Side-chain swaps in an antibody Fv against a SPASM domain protein

The target is a 4Fe4S-binding SPASM domain-containing protein from Sulfolobaceae.

Target sequence: MDTDILYSRIPIPTNWGEVGLVIAPNGDIYPGSEATSIPLSKLGNIKNDSLVEIWFSNPLLNKIRSLSFLREPCKSCEVKKLCRGGFRFNAYITKNDLFAPDPSCQLVKDYIGKS

Starting Fv, numbered sequentially along each chain: VH: EVQLVESGGGLVQPGGSLRLSCAASGFTSDSGFMHWVRQAPGKGLEWVSAINLNGGFTYYADSVKGRFTISRDNSKNTLYLQMNSLRAEDTAVYYCARGGDDDGDYPFVIAVWGQGTLVTVSS VL: DIQMTQSPSSLSASVGDRVTITCQASQDIIDFLNWYQQKPGKAPKLLIYDAYELHTGVPSRFSGSGSGTDFTFTISSLQPEDIATYYCQQGFNLPLTFGQGTKVEIK

This is the structural model for those sequences.
């Protein structure tokens, strides 16, 4: 599969647990800059928590990183390790569900349309 | 297979000290958490303390902070709980427990428990 | 700290009955909710993790559901060996916290 074609056909991959943490002005720690608008994604606060401990031990980061949160059709998707379930913000804002499939994915749309 | 065996429980007077040990075997990973969880006679489960196997950071319930110290001896694959300034309300069966799978995922899911060791704090 | 409230505190049912236990968290814990079985004189045993996931070797008559603050544990057909106390536990934040337990007995 041509990688250029592959990337144009999948949603923006999640980078939570892969690239870094974001510290908000009040010290709250988030998995990404877009996650600061998702209170449920708050990982801790710099005043009380170690960034190293959060990175390696936080249950949300571990669940995202391991892909154990994936549901069908993503759970069986051949590109799940590249896509990683798509963009978590899209899942949250459109489905009110942090672990939902990314609704911008055509495979997800097709799967939901069949039920 | 991971196995956990506690020892060191017994009868101690209020204000006394006791050190619990947990011998661990079958571990293939340096990641995850070890926990102490206690259960007073006829009561429910209460989390007491944890240590992250990667990095050695320690955590305590408010009820035991300043009195209990969790530690680990990697050369002996042994977890310890040093209990000082013991009180009657510390009377419980103490369980050693492992959080996390071989990859360190699910650190706060406790899949492996020891048999427990009884600590009685009484005059 | 996240408080876990479990209901009922005890129940009696007949063999073959459907048994349901509920657990409520004092704040949203997503799906980081685990269920344990403890038989008298024994250590707890993990049954279900992350609200729905059956632990290896656990019979399929056990199941879990829920998310957010309200969680349910079900035994679809109660067996004599299921006499135990059942605990929910949140795995969202330290300190880890447990429900008060539900004692299940056979009528």
């Amino acid at each position: 599969m041509d990688t250029d074609i592959l990337y144009s056909r999948i949603p923006i991959p999640t980078n939570w647990g892969e690239v870094g943490l974001v510290i908000a002005p009040n010290g709250d720690i988030y998995p990404g800059s877009e996650a600061t608008s998702i209170p449920l994604s708050k990982l801790g606060n710099i005043k009380n928590d170690s960034l190293v401990e959060i990175w390696f031990s936080n249950p949300l980061l571990n669940k995202i990183r391991s892909l154990s949160f994936l549901r069908e059709p993503c759970k069986s998707c051949e590109v799940k390790k590249l896509c990683r379930g798509g963009f978590r913000f899209n899942a949250y804002i459109t489905k009110n569900d942090l672990f939902a499939p990314d609704p911008s994915c055509q495979l997800v749309k097709d799967y939901i349309g069949k039920s | 297979e991971v196995q956990l065996v506690e020892s060191g429980g017994g009868l101690v007077q209020p204000g006394g000290s006791l050190r619990l040990s947990c011998a661990a075997s079958g571990f293939t990973s340096d990641s995850g958490f070890m926990h102490w969880v206690r259960q007073a006679p006829g009561k429910g489960l209460e989390w007491v303390s944890a240590i992250n196997l990667n990095g050695g950071f320690t955590y305590y319930a408010d009820s035991v902070k300043g009195r209990f110290t969790i530690s680990r001896d990697n050369s002996k694959n042994t977890l310890y709980l040093q209990m000082n300034s013991l009180r009657a309300e510390d009377t419980a069966v103490y369980y050693c427990a492992r959080g996390g799978d071989d990859d360190g995922d699910y650190p706060f899911v406790i899949a492996v428990w020891g048999q427990g060791t009884l600590v009685t704090v009484s005059s | 700290d996240i408080q876990m409230t479990q209901s009922p505190s005890s129940l009696s049912a007949s063999v073959g009955d459907r048994v349901t236990i509920t657990c409520q968290a004092s704040q949203d814990i997503i799906d980081f909710l685990n269920w344990y079985q403890q038989k008298p004189g024994k250590a707890p045993k993990l049954l279900i993790y992350d609200a729905y996931e059956l632990h290896t070797g656990v019979p399929s008559r056990f199941s879990g559901s829920g998310s957010g603050t309200d969680f349910t544990f079900t035994i679809s057909s109660l067996q004599p060996e299921d006499i135990a106390t059942y605990y929910c536990q949140q795995g969202f934040n330290l300190p880890l916290t447990f429900g008060q337990g539900t004692k299940v007995e056979i009528k």

Every structure and binding outcome here comes from computation, not experiment.

1. VH G104->P and VH D105->Y change CDR-H3, where the glycine grazes target N62 and the aspartate grazes target N62 and S66. Predicted affinity increases, and both swaps enter the parent sequence. VH Y105 rests against both target residues, VH P107 now meets target P59, and VH P104 has no lasting contact. The ring probably covers more surface while proline stiffens the loop, though their shares are unresolved.

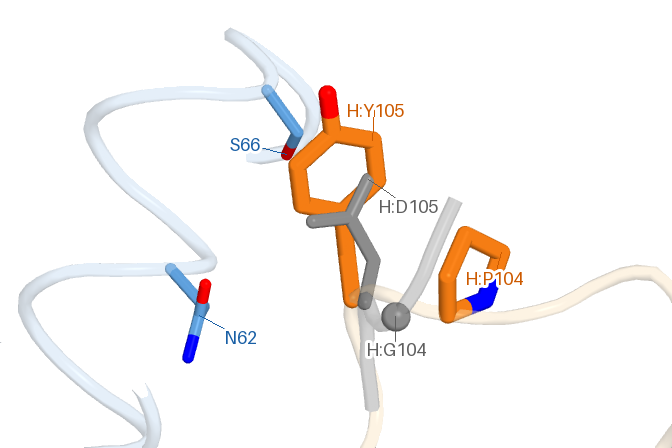
VH G104->P and D105->Y, with old side chains gray, new ones orange, and target N62 and S66 blue. Dashes in these pictures mark polar contacts in a single prediction; the text follows the consensus of the predictions, so the two can differ.

2. VH F57->V replaces a ring lying against target S50 and E53, and VL F32->M replaces one spanning target P59, L60, K63 and F99. The candidate scores far below the parent sequence. Valine keeps only target E53, and methionine only target P59 and L60. Both remain hydrophobic, so the missing breadth of the rings may be the cause.

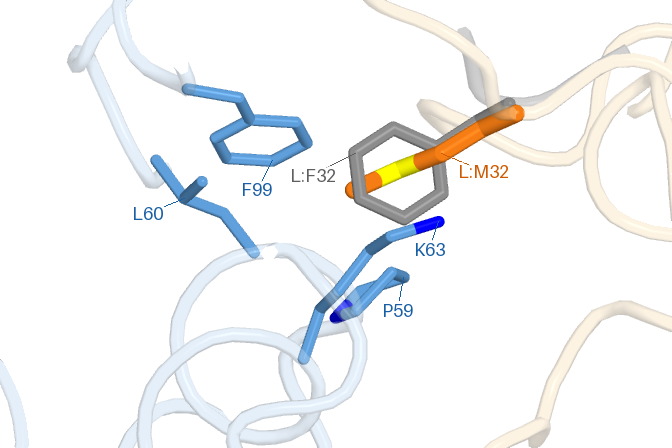
VL F32->M beside target P59, L60, K63 and F99.

3. VH F57->W and VL F32->L alter the same rings, alongside VL D31->N at an aspartate that forms a salt bridge with target K63 and touches target F99. Predicted affinity decreases sharply. The Fv cannot be placed reliably, so its contacts are unknown. Losing the charge and the neighboring ring plausibly weakens the modelled hold around the lysine.

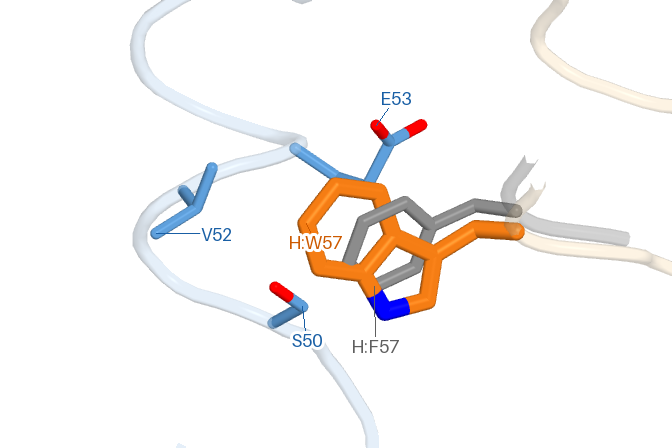
VH F57->W, overlaid on the parent pose, near target S50, V52 and E53.

4. VH N54->V changes a residue skimming target E53, while VL F32->W enlarges the ring on the target P59 patch. The pair is predicted to destabilize the complex greatly, and no dependable arrangement emerges. Tryptophan may fit this patch less well than phenylalanine, but the valine could also be responsible.

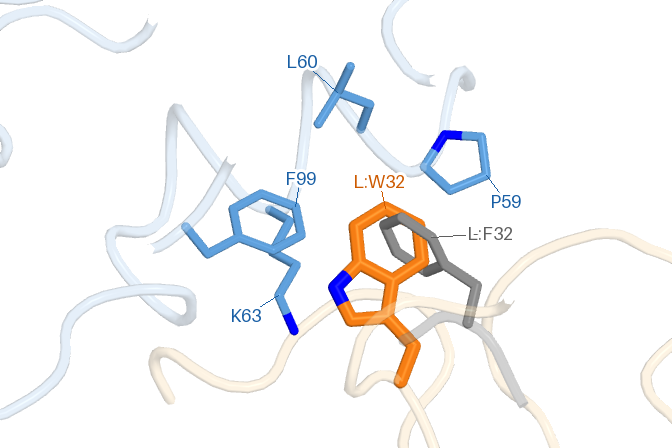
VL F32->W with target P59, L60, K63 and F99.

5. This candidate combines VH Y105->N, VH F108->R and VL D31->F, whose original side chains meet target N62 and S66, P59, and K63 and F99, respectively. It scores far below the parent sequence, with its binding geometry unresolved. Removing an acid and adding arginine may be unfavorable near target K63, and CDR-H3 also gives up aromatic surface.

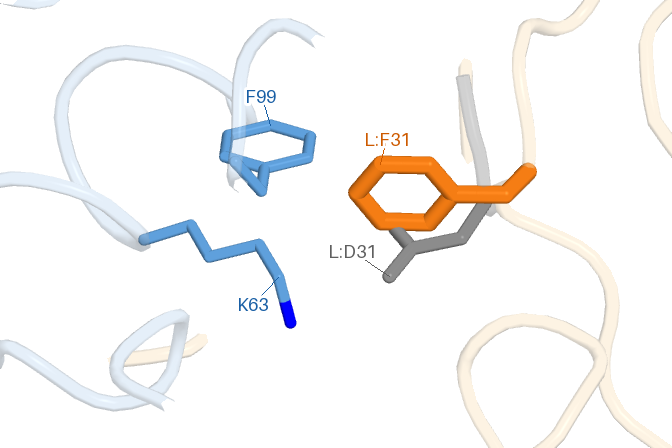
VL D31->F near target K63 and F99.

6. VH Y59->E replaces a hydrogen-bond partner of target E53, VH Y105->T replaces the ring on target N62 and S66, and VL D31->W replaces an acid paired with target K63. A large decrease in predicted affinity follows. No trustworthy pose is available, but the new glutamate could repel target E53, and tryptophan cannot form a salt bridge.

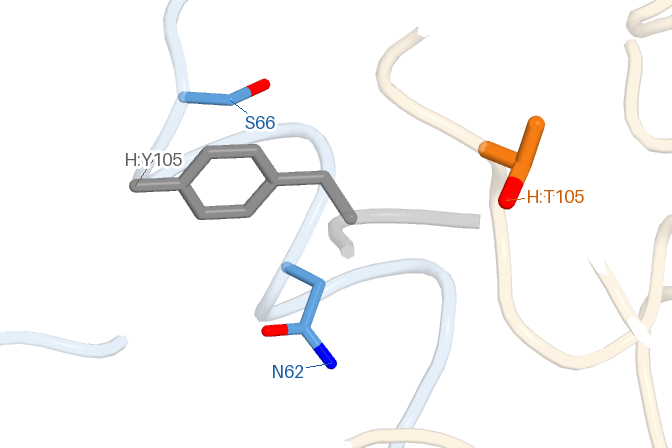
VH Y105->T, overlaid on the parent pose, with target N62 and S66.

7. VH Y59->F removes the hydroxyl from the tyrosine bonded to target E53, and VL F92->L changes a ring brushing target L40 and P59. Together they are predicted to destabilize the complex severely, leaving the docking uncertain. The hydrogen bond may matter greatly, although the VL swap prevents a clean attribution.

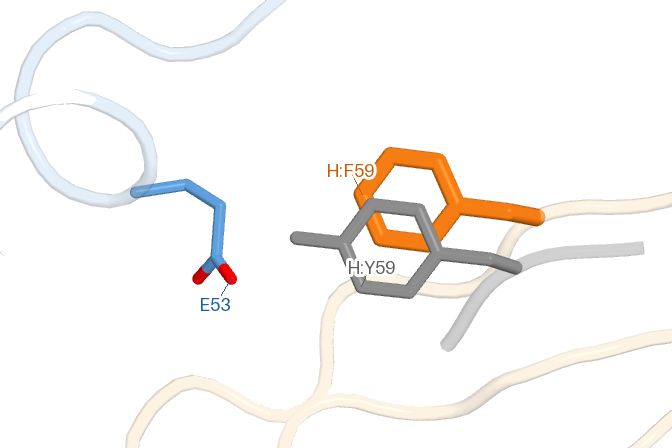
VH Y59->F beside target E53.

8. VH F57->W, at the ring on target S50 and E53, accompanies VL F92->S, at the light contact with target L40 and P59. The candidate scores below the parent sequence. Tryptophan lies against target V52 and E53, and serine only grazes target P59. VH N52 loses its hydrogen bond and packing with target E53, and VL F32 loses target F99, suggesting that the swaps disturb their neighbors.

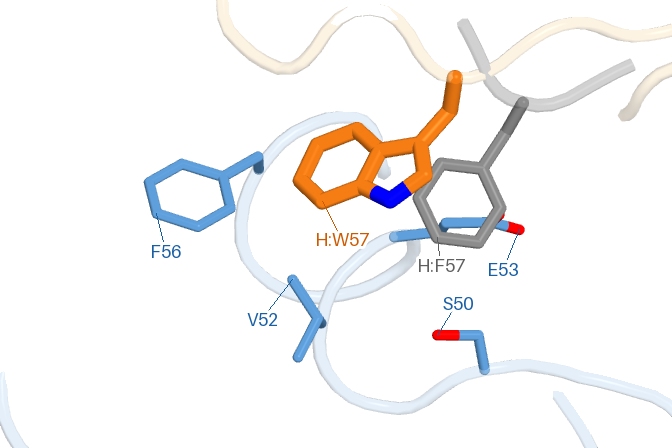
VH F57->W among target S50, V52, E53 and F56.

9. VH F108->A and VL F32->L replace rings that share target P59, the latter also reaching target L60, K63 and F99. Predicted affinity decreases steeply, and the Fv has no convincing placement. Proline stacks well against aromatic faces, which neither replacement offers, so lost stacking is a plausible cause.

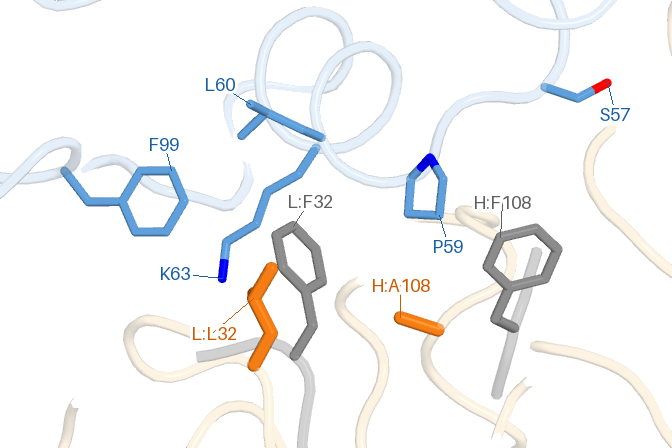
VL F32->L and VH F108->A with target S57, P59, L60, K63 and F99.

10. VH F33->S and VH F108->G change the rings resting on target S57 and P59, respectively. The result scores far below the parent sequence. Neither new residue holds a contact, and VH Y105 loses target S66. Such small residues probably cannot span the gap to the target helices.

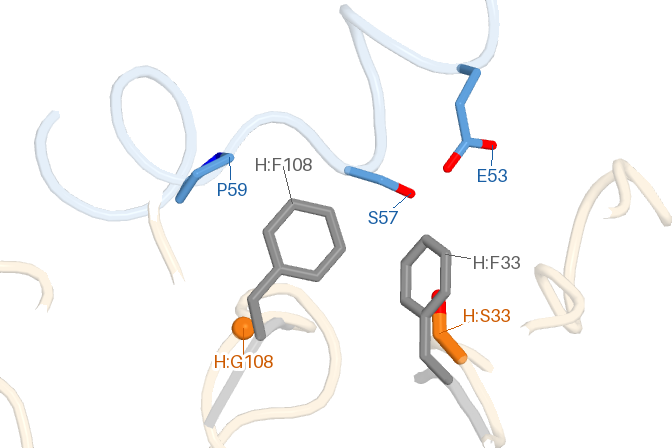
VH F33->S and F108->G near target E53, S57 and P59.

11. VH F33->S and VH F108->G recur with VH Y106->H, at a tyrosine just reaching target S68. Predicted affinity decreases relative to the parent sequence. None of the new residues engages the target consistently, but VH P107 gains target N62. The loss is milder than in candidate 10, so histidine may help indirectly in this background.

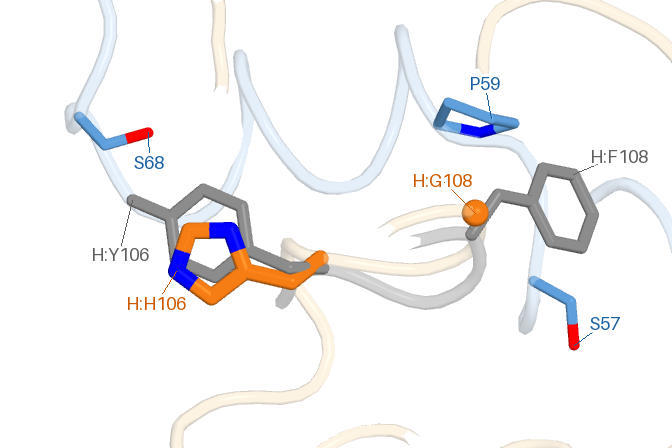
VH Y106->H and F108->G with target S57, P59 and S68.

12. VH F57->V changes the contact with target S50 and E53, while VL D31->G and VL F32->P replace the acid and ring around target K63 and F99. The set is predicted to destabilize the complex strongly. No contacts can be assigned reliably. Besides removing charge and aromatic surface, adjacent glycine and proline may reshape CDR-L1.

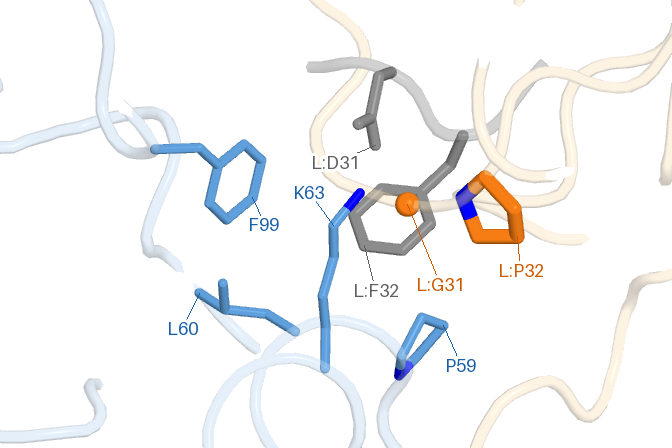
VL D31->G and F32->P beside target P59, L60, K63 and F99.

13. VH N52->R replaces a hydrogen-bond partner of target E53 and S57, and VH F108->M and VL F32->I replace the rings on target P59. This candidate scores far below the parent sequence, and its orientation is unclear. As in candidate 9, nonaromatic side chains may suit the proline poorly, and arginine could add crowding.

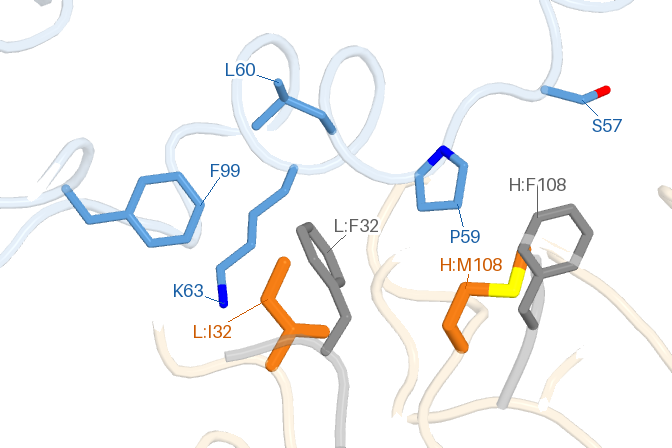
VL F32->I and VH F108->M near target S57, P59, L60, K63 and F99.

14. VH F33->W, VH Y59->D and VL D28->N alter partners of target S57, E53 and L40, respectively. Predicted affinity decreases greatly. Without a credible pose the cause stays open, though aspartate puts a shorter, like-charged side chain where tyrosine bonds to target E53.

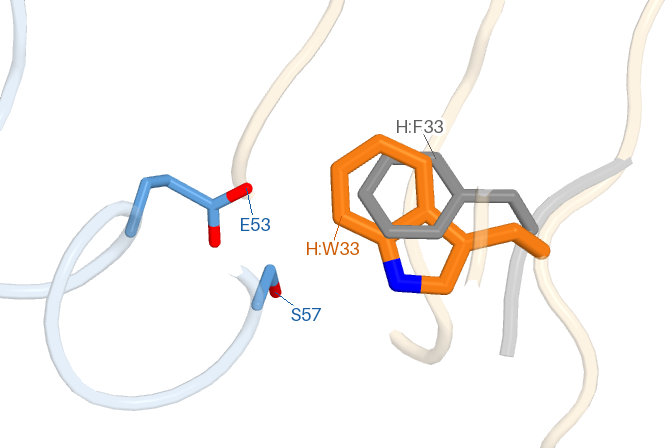
VH F33->W, overlaid on the parent pose, with target E53 and S57.

15. VL G91->A and VL L94->N sit in CDR-L3, where the glycine skims target P59 and the leucine has no persistent contact. The candidate scores above the parent sequence and replaces it. Alanine still only skims the proline and asparagine stays unengaged, so contacts do not explain the gain.

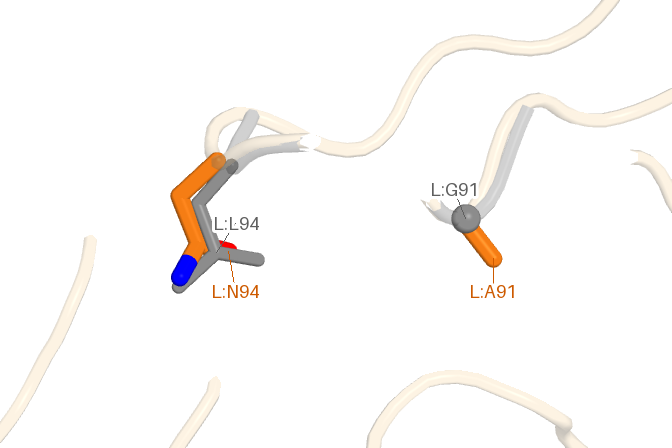
VL G91->A and L94->N, with no target residue close enough to draw.

16. VH F33->S replaces the ring on target S57, while VH S31->D and VH A111->D change residues without regular target partners. The swaps are predicted to destabilize the complex substantially. None of the new residues holds a contact, and the Fv shifts: VH F57 gains target V52, VH Y59 hydrogen-bonds to target S57, and VH N52 loses target E53. The missing ring or the added charges could drive this movement.

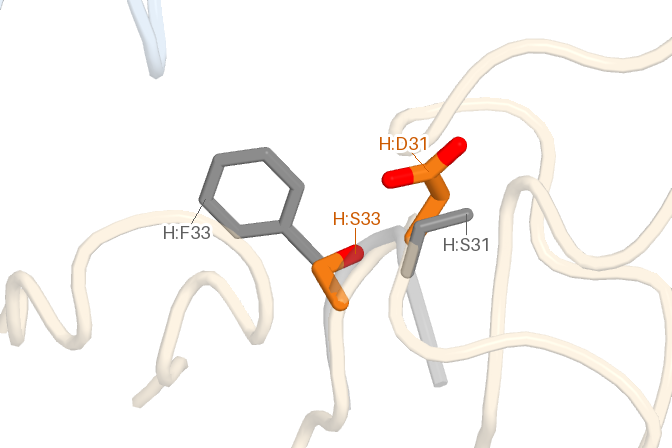
VH F33->S and S31->D, with the parent Fv overlaid on the new pose and no target residue in range.

17. VH N52->F replaces the asparagine bonded to target E53 and S57, joined by VH G55->L and VH Y106->N at positions with no stable contact in the parent sequence. Predicted affinity increases, and all three swaps are kept. VH F52 covers target F56 and S57, and VH L55 also meets target F56. VH N106 contacts target P59, while VH Y105 extends to target K63 and S68. Burying target F56 may outweigh the lost hydrogen bonds, though no swap is tested alone.

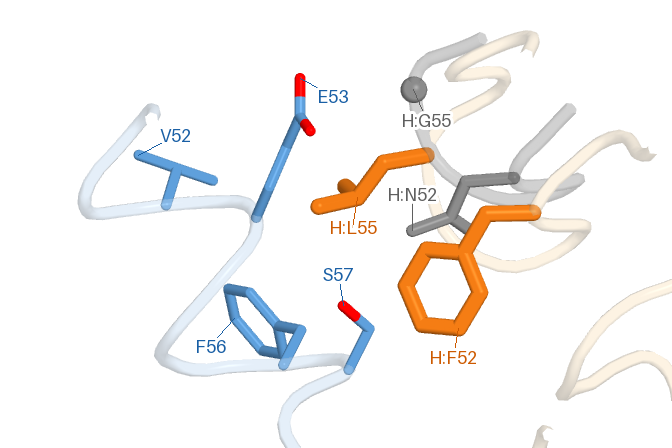
VH N52->F and G55->L beside target V52, E53, F56 and S57.

Candidate 17, which also carries the swaps of candidates 1 and 15, is the best design. It scores far above the start, with moderate confidence in its predicted interface.

Final Fv: VH: EVQLVESGGGLVQPGGSLRLSCAASGFTSDSGFMHWVRQAPGKGLEWVSAIFLNLGFTYYADSVKGRFTISRDNSKNTLYLQMNSLRAEDTAVYYCARGGDDDPYNPFVIAVWGQGTLVTVSS VL: DIQMTQSPSSLSASVGDRVTITCQASQDIIDFLNWYQQKPGKAPKLLIYDAYELHTGVPSRFSGSGSGTDFTFTISSLQPEDIATYYCQQAFNNPLTFGQGTKVEIK

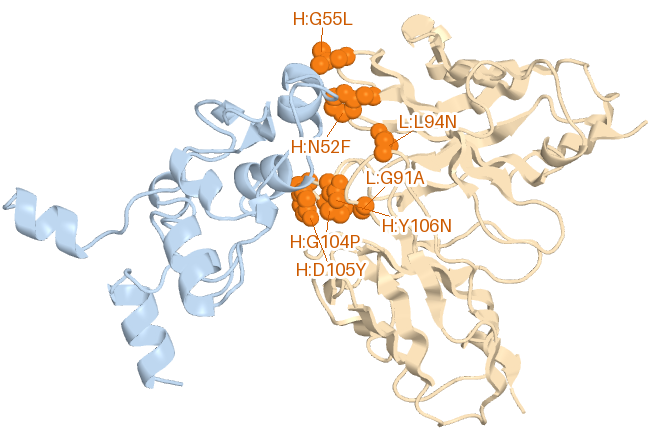
The final complex, with the target pale blue, the Fv pale orange and side chains differing from the start as orange spheres.

The predictions favor broad aromatic coverage of the target helices: VL F32 and VH F108 around target P59, VH F33 on target S57, VH F57 on target V52 and E53, and VH Y105 across target N62, K63, S66 and S68. They also favor hydrophobic VH F52 and L55 against target F56, while VL D28 and I30 remain against target L40. The preferred polar partners are the acids VL D31 and D50 for target K63, and hydrogen-bonding VH Y59 for target E53.

The predictions argue against shrinking VH F33 or F108, resizing VH F57 or VL F32, neutralizing VL D31, or removing the VH Y59 hydroxyl. Because every candidate combines swaps, these preferences for individual positions remain inferences.